# Tuning a minibinder against DNA-3-methyladenine glycosylase II

Our target was DNA-3-methyladenine glycosylase II.

Target sequence: MTQQPRYRVKRVYDAPDAADGRRVLVDRLWPRGISKQAAEIDEWAKDVTPSNELRKWFHADPQTRRAEFERKYRIELEQEVAREGLRRLRQQAAEGPLTLVTATKEPERSHVPVLVDELHETPRADRR

Starting binder sequence: QYSRPYLLSLYFYYKKRLREVRQRLRQTERREQQREQQHHHHQTQQQRRQARRDEEEMDRDEELESELMERINNLQDYFSQ

Folding the sequences together gives this model.
């Protein structure tokens, strides 16, 4: 029985560690002050991030918009481009450690928990 | 298909554009900090309009910065092959 992949979450500004494995940036915007090489970013997975429109809408009032943001983001993650991104990340995580990196100061209060929840979901491709 | 000298010139053009965008972002951030330091308890309609314009410009510049970074990263990857 194969154990479910675990997705590590770190700030992109924290030092890379060999235990991180594949390091995937999951922010819509490129983090300021970061070079891809110095931060050892293996992939920029824009396809699984919230749209710019949703990101800006949420940031205008995060305290009151959290619940609706999560619902809207899950809807965006059901679009074909995002689903392909999720499948790619799940495959990578089955092959070795995968770390999601973000510039968000408080990753627990960002989009990242929703993304992790969706990565743990069983794909529905073979269900009717 | 583009030549390597052209791609190098494009790379440096994007780097120059990136520096310009980052300079604008810093200028907008300074204006925001100055407004906060002035301790304005009541904002006029004109002050709200200027703050909104600054937010819109910052949003546009952050998106442009990301687009430039994507193009720079792609060119760097190409030259590393």
């Amino acid at each position: 029985m194969t154990q479910q992949p675990r997705y590590r979450v770190k700030r992109v500004y924290d030092a890379p560690d060999a235990a991180d494995g594949r390091r995937v940036l999951v922010d819509r915007l490129w983090p300021r002050g970061i070079s891809k090489q110095a931060a050892e970013i293996d992939e920029w997975a824009k396809d699984v991030t919230p749209s710019n429109e949703l990101r800006k809408w949420f940031h205008a009032d995060p305290q009151t918009r959290r619940a609706e943001f999560e619902r809207k983001y899950r809807i965006e993650l059901e679009q074909e481009v995002a689903r392909e991104g999720l499948r790619r990340l799940r495959q990578q995580a089955a092959e070795g450690p995968l770390t999601l990196v973000t510039a968000t100061k408080e990753p627990e209060r960002s989009h990242v928990p929703v993304l992790v929840d969706e990565l743990h979901e069983t794909p529905r491709a073979d269900r009717r | 298909q583009y030549s390597r000298p052209y791609l190098l010139s494009l790379y440096f053009y994007y780097k120059k554009r990136l520096r310009e965008v980052r300079q604008r972002l810093r200028q907008t951030e300074r204006r925001e900090q100055q407004r906060e330091q002035q301790h304005h308890h009541h904002q006029t309609q004109q002050q709200r309009r200027q703050a909104r314009r600054d937010e819109e410009e910052m949003d546009r510049d952050e998106e442009l910065e990301s687009e430039l970074m994507e193009r720079i990263n792609n060119l760097q990857d190409y030259f590393s092959q």

All the structures and effects on binding that follow were predicted by computation, and none was measured.

## 1. E29->N and E63->T

We began with E29->N in the binder's first helix and E63->T in its second, a pair disfavored by the calculation. E29 had formed a salt bridge with the target's R32, while E63 had paired with its K56 and rested against its N52. With shorter, neutral side chains, the variant had no reliable placement, and either mutation could have been responsible. The starting sequence remained our working design.

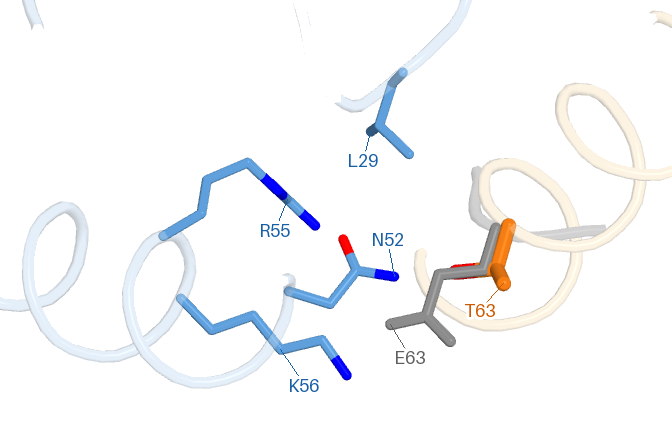
E63->T beside target L29, N52, R55 and K56, with the old side chain gray, the new one orange and target residues blue. The close-ups each come from a single predicted structure, whose polar contacts are dashed; the description keeps to bonds found in a majority of the models.

## 2. L25->K and D59->P

Next came L25->K with D59->P, which the calculation strongly disfavored. L25 had leaned on target R32, and D59 on target K56, but now no convincing complex emerged. Lysine may have been repelled by the arginine, and proline, which cannot donate a backbone hydrogen bond, probably disturbed the second helix.

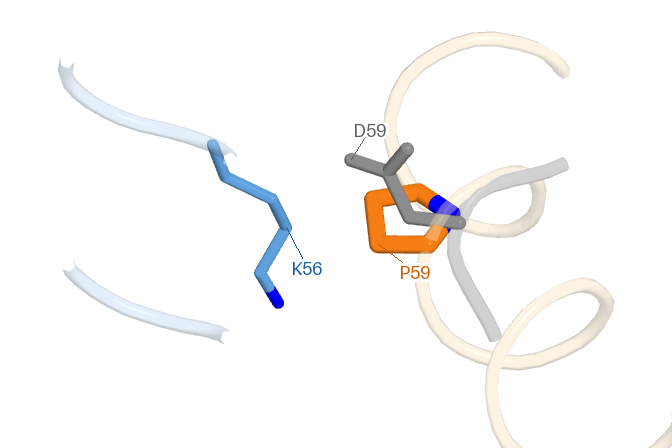
D59->P near target K56, with the variant laid onto the earlier design's pose.

## 3. E63->D and S66->N

The variant carrying E63->D and S66->N was disfavored. Consider where S66 had sat: against target L29 and W44, hydrogen-bonded to the backbone of target W30. Asparagine may have been too large for that spot. Aspartate kept the charge with which E63 had met target K56, but had less reach. The new pose was too uncertain to confirm either effect.

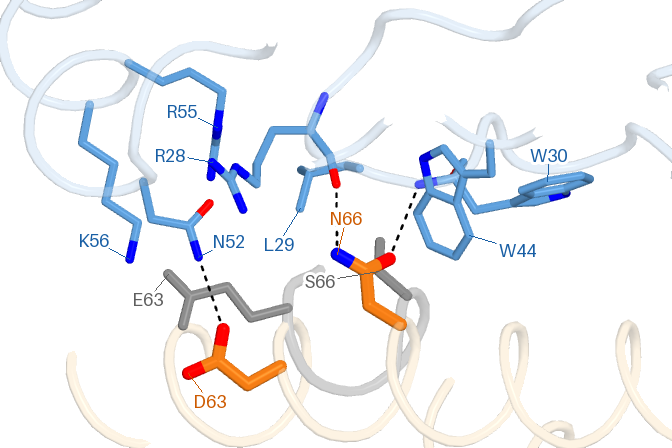
S66->N and E63->D among target R28, L29, W30, W44, N52, R55 and K56.

## 4. R22->Q and S66->M

Combining R22->Q with S66->M gave a strongly disfavored variant, with no dependable pose. R22, in the first helix, had only grazed target G33, so suspicion fell mainly on position 66. Methionine offered no hydroxyl, and its long side chain plausibly crowded the place where serine had approached the target's backbone.

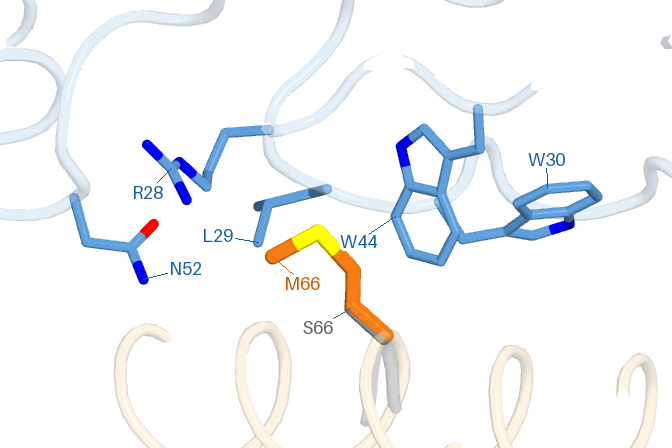
S66->M overlaid on the earlier design's pose, near target R28, L29, W30, W44 and N52.

## 5. E62->I and E63->D

The calculation strongly disfavored E62->I together with E63->D. E62 had lain against target L29 and formed a salt bridge with target R32. Isoleucine could not supply that charge, and both replacements generally suit a helix less well than glutamate. Either cost might explain why the binder found no clear position.

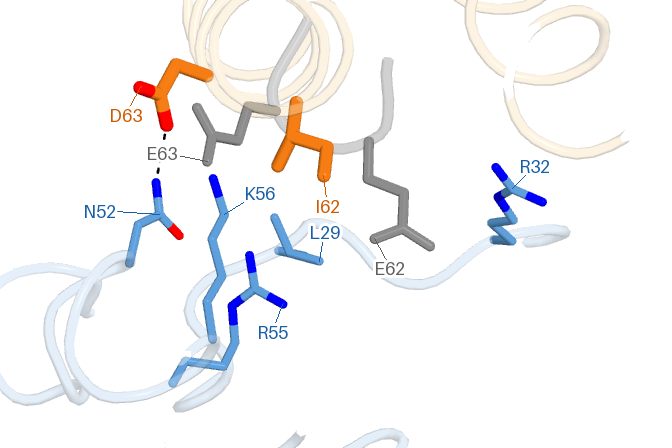
E63->D and E62->I with target L29, R32, N52, R55 and K56.

## 6. E65->M and S80->A

E65->M and S80->A, both in the second helix, were favored by the calculation, and this variant became the working design. Position 65 traded a salt bridge with target R32 for packing against the same residue. Remember that arginine offers a hydrocarbon stem as well as a charge, which may have suited methionine.

Position 80 had no lasting target contact before or after, though alanine may have steadied the helix. The gain came even though binder D59 stopped packing against target K56, and binder E62 against target L29.

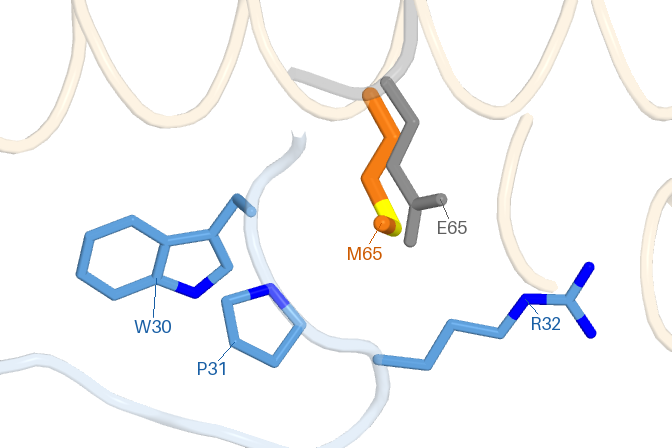
E65->M next to target W30, P31 and R32.

## 7. L25->Q and E70->Y

On that background, L25->Q with E70->Y was strongly disfavored. L25 had been only brushing target R32, but E70 had done two jobs, lying against target W44 and pairing with target K46. Tyrosine removed the charge and added bulk, making it the likelier culprit, although the variant could not be placed well enough to tell.

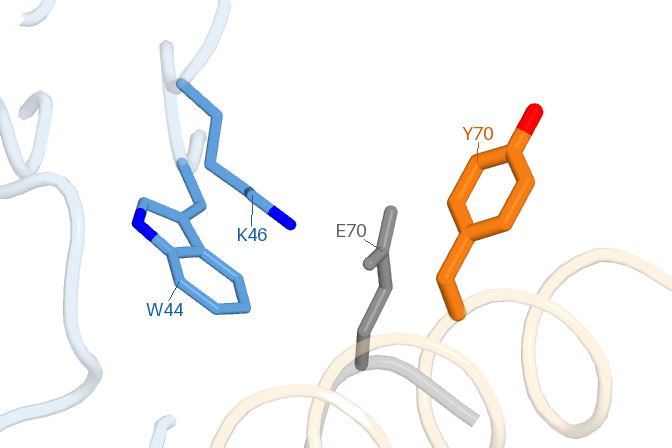
E70->Y beside target W44 and K46, with the variant superimposed on the earlier design's pose.

## 8. E63->Q and D77->Y

When E63->Q was paired with D77->Y, the calculation strongly disfavored the result. In the working design, E63 touched target N52 and formed salt bridges with target R55 and K56. Farther along the helix, D77 paired with target K36. Both acids disappeared at once and no trustworthy pose remained, so we could not divide the blame.

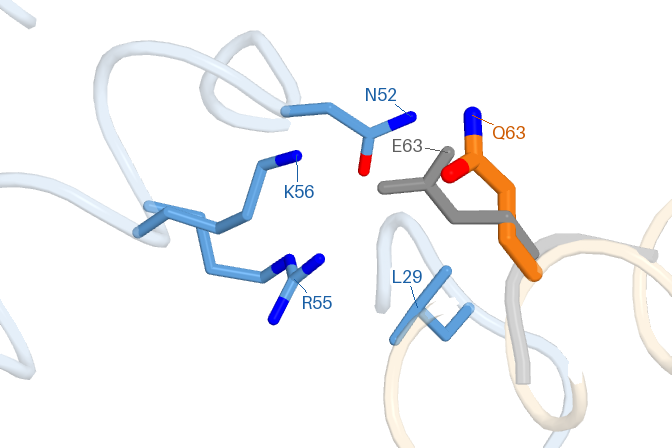
E63->Q laid onto the earlier design's pose, near target L29, N52, R55 and K56.

## 9. E62->V and D77->P

The mutations E62->V and D77->P were strongly disfavored. They removed the acids that had paired with target R32 and K36, respectively, and left the binding arrangement unresolved. Branched valine and rigid proline are also poor helix formers, so damage to the second helix may have compounded the loss of charge.

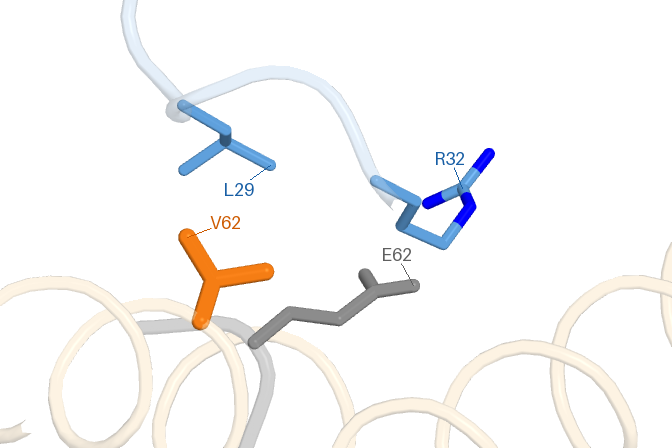
E62->V alongside target L29 and R32.

## 10. R22->S and E63->K

With R22->S and E63->K, we had a variant that the calculation strongly disfavored. R22 had made no persistent target contact, whereas E63 had engaged target N52, R55 and K56. It was tempting to blame a positive charge placed near two others. But with two mutations and no credible pose, the result established no rule about charge at position 63.

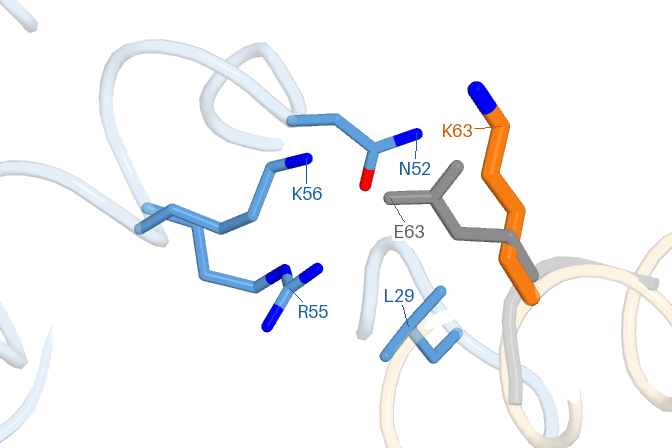
E63->K near target L29, N52, R55 and K56, with the variant set onto the earlier design's pose.

## 11. M69->Y and E70->Y

Two neighboring mutations, M69->Y and E70->Y, were strongly disfavored. Here we could see the binder shift. M69 had rested on target W30, but Y69 met target R32 instead. Y70 lay against target W30, K36 and W44, without glutamate's salt bridge to target K46.

The effects spread. Binder E29 and E62 lost their bridges to target R32, and binder R22 came close to that like charge. Binder D59 took over target K56 from E63, which gained a hydrogen bond to target N52. The new contacts apparently did not repay the disruption.

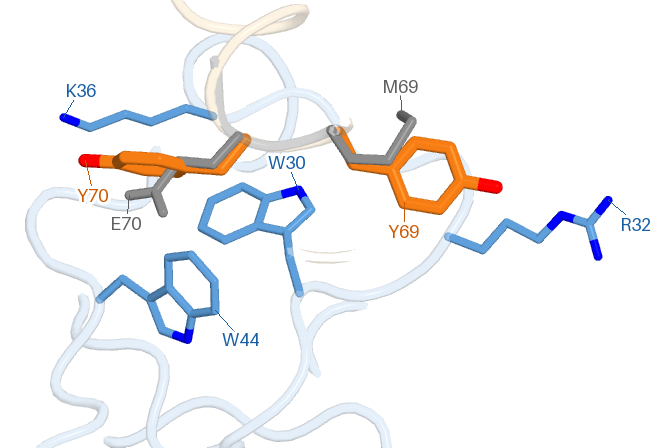
E70->Y and M69->Y with target W30, R32, K36 and W44, the old binder laid onto the new pose.

## 12. E32->M and D59->Y

The calculation favored the binder mutations E32->M and D59->Y, and both entered the working design. D59 had been barely reaching target K56, whereas tyrosine packed against it, plausibly because a broad ring suits lysine's long hydrocarbon chain. Binder position 32 made no sustained target contact in either form. That pointed toward Y59, though its contribution was not isolated.

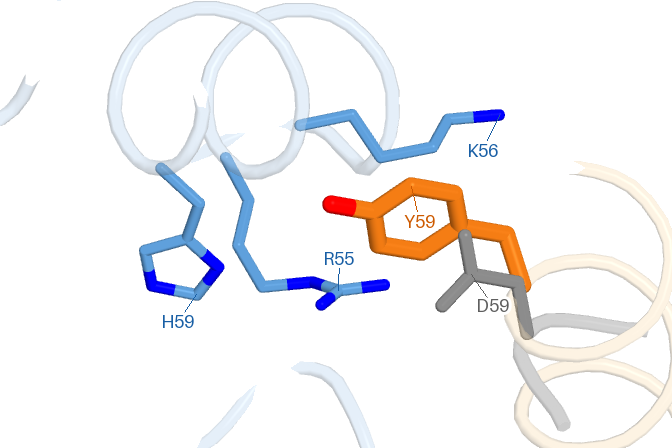
The binder's D59->Y beside target R55, K56 and H59.

## 13. E29->D and M69->W

Adding E29->D and M69->W produced a disfavored variant. D29 kept the salt bridge to target R32, and W69 kept methionine's contact with target W30 while also reaching target S35. Those contacts did not explain the setback. Notice, though, that touching more of the target was no guarantee of a better prediction.

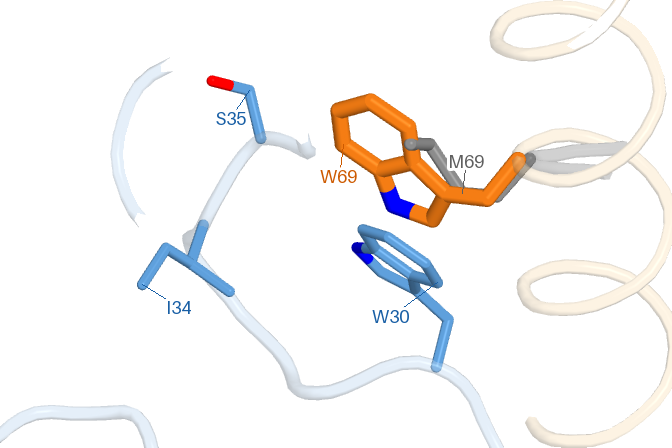
M69->W near target W30, I34 and S35.

## 14. E70->F and N73->E

E70->F, accompanied by N73->E, was strongly disfavored by the calculation. E70 had engaged target W44 and K46, and N73 had rested against target K36. You might have expected a new glutamate to suit that lysine, but no well-defined complex appeared. As with tyrosine, an aromatic ring at position 70 may have been a poor exchange for the bridge to K46.

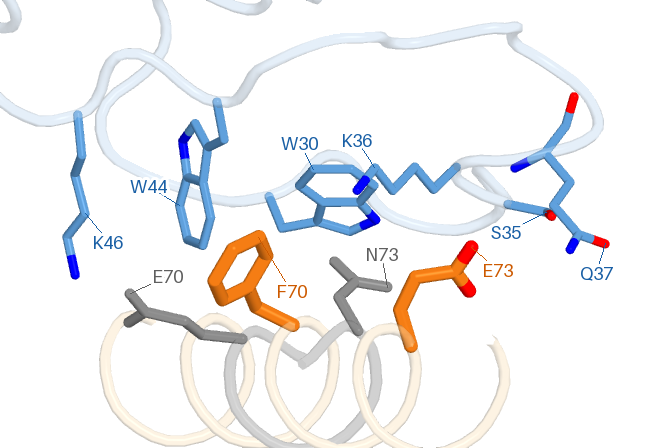
N73->E and E70->F among target W30, S35, K36, Q37, W44 and K46.

## 15. L25->W and E63->Q

Then came L25->W and E63->Q, a strongly disfavored combination. Tryptophan still lay against target R32, as leucine had, but binder E29 lost its bridge to that arginine, perhaps displaced by the larger ring. Meanwhile, Q63 only skimmed target L29 and N52, where glutamate had packed against N52 and paired with target K56. Contacts had thinned in two places.

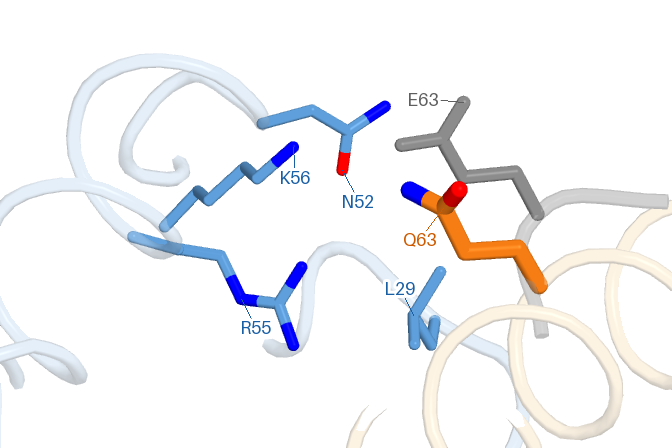
E63->Q with target L29, N52, R55 and K56.

## 16. E63->R and M65->H

The pairing of E63->R with M65->H was favored by the calculation and carried forward. R63 gave up the salt bridge to target K56 but packed against target L29 and N52. M65 had by then lost steady contact with the target, whereas H65 lay against its W30 and R32. Binder S66 also gained packing against W30.

So an acid at position 63 was dispensable, at least alongside H65. Closer packing around the target's loop may have outweighed the lost bridge, though neither mutation could claim the gain alone.

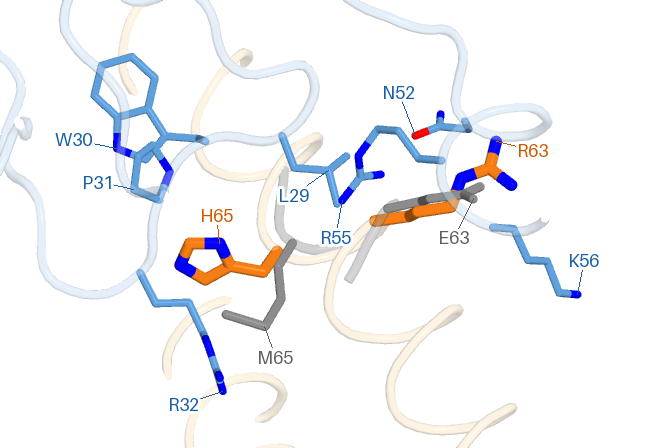
E63->R and M65->H among target L29, W30, P31, R32, N52, R55 and K56.

## 17. S66->Y and Q76->D

The calculation strongly disfavored S66->Y combined with Q76->D. S66 had nestled against target L29 and W30, hydrogen-bonding to the latter's backbone, and Q76 had hydrogen-bonded to target Q37. The variant could not be positioned with confidence. Crowding at position 66 would fit the asparagine and methionine results, although the shorter, charged D76 may also have contributed.

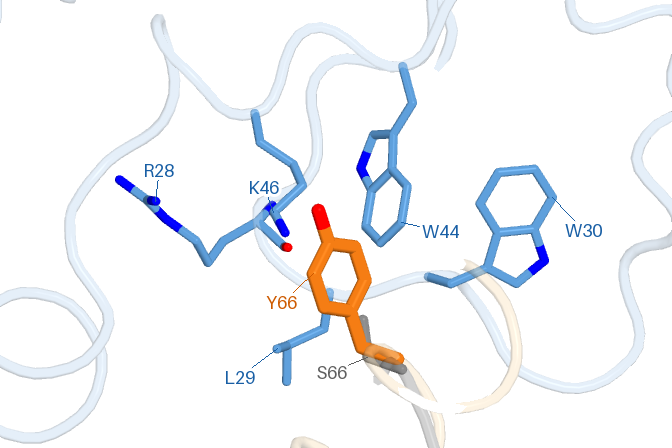
S66->Y superimposed on the earlier design's pose, near target R28, L29, W30, W44 and K46.

## 18. Y59->A and N73->H

Together, Y59->A and N73->H were disfavored, leaving the working design unchanged. Alanine lost tyrosine's contact with target K56, and binder R63 stopped packing against target N52. H73 kept asparagine's contact with target K36 and added target W30. The losses apparently outweighed that addition, consistent with a useful role for Y59.

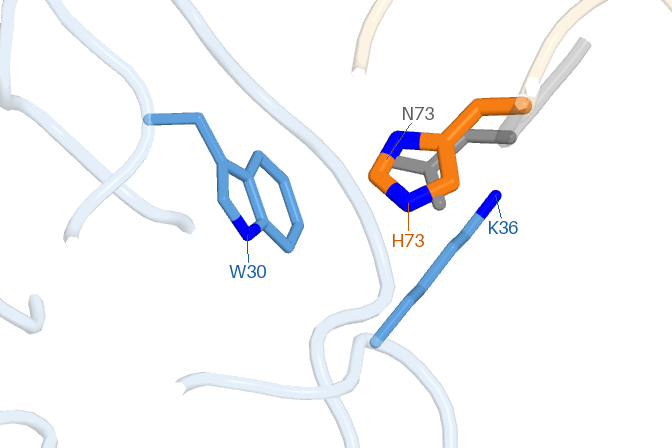
N73->H beside target W30 and K36.

## The resulting design and what the predictions favored

The best design was variant 16, carrying E32->M, D59->Y, E63->R, E65->H and S80->A. The calculation strongly favored it over the start and modelled its interface confidently.

Final sequence: QYSRPYLLSLYFYYKKRLREVRQRLRQTERRMQQREQQHHHHQTQQQRRQARRDEEEMYRDERLHSELMERINNLQDYFAQ

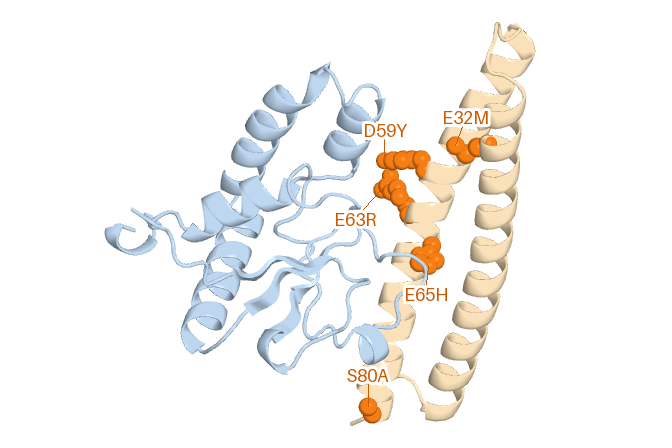
The whole final complex, with the target pale blue, the binder pale orange and side chains that differ from the start as orange spheres.

So what did this target want? Because mutations came in pairs, the lessons for single positions remained inferences. The predictions favored a second helix fitted closely against the target's L29, W30 and R32. At its center, the binder had a small hydrogen-bonding serine at 66, histidine at 65 and flexible methionine at 69. Tyrosine at 59 and a long arginine at 63 extended the packing to target K56 and N52.

Around that center, the predictions favored keeping binder acids opposite target bases: E29 with R32, E70 with K46, and D77 with K36. The binder's L25 added moderate hydrophobic bulk against target R32, while its neutral amides N73 and Q76 met target K36 and Q37. Binder E62 also seemed worth keeping, although it was not among the final contacts.

The changes to avoid, by these predictions, were larger residues at 66, aromatics at 69 or 70, proline within the second helix, and loss of the acids at 29, 70 and 77. Giving up a salt bridge was favored only in variants where new packing took its place and the rest of the interface largely held.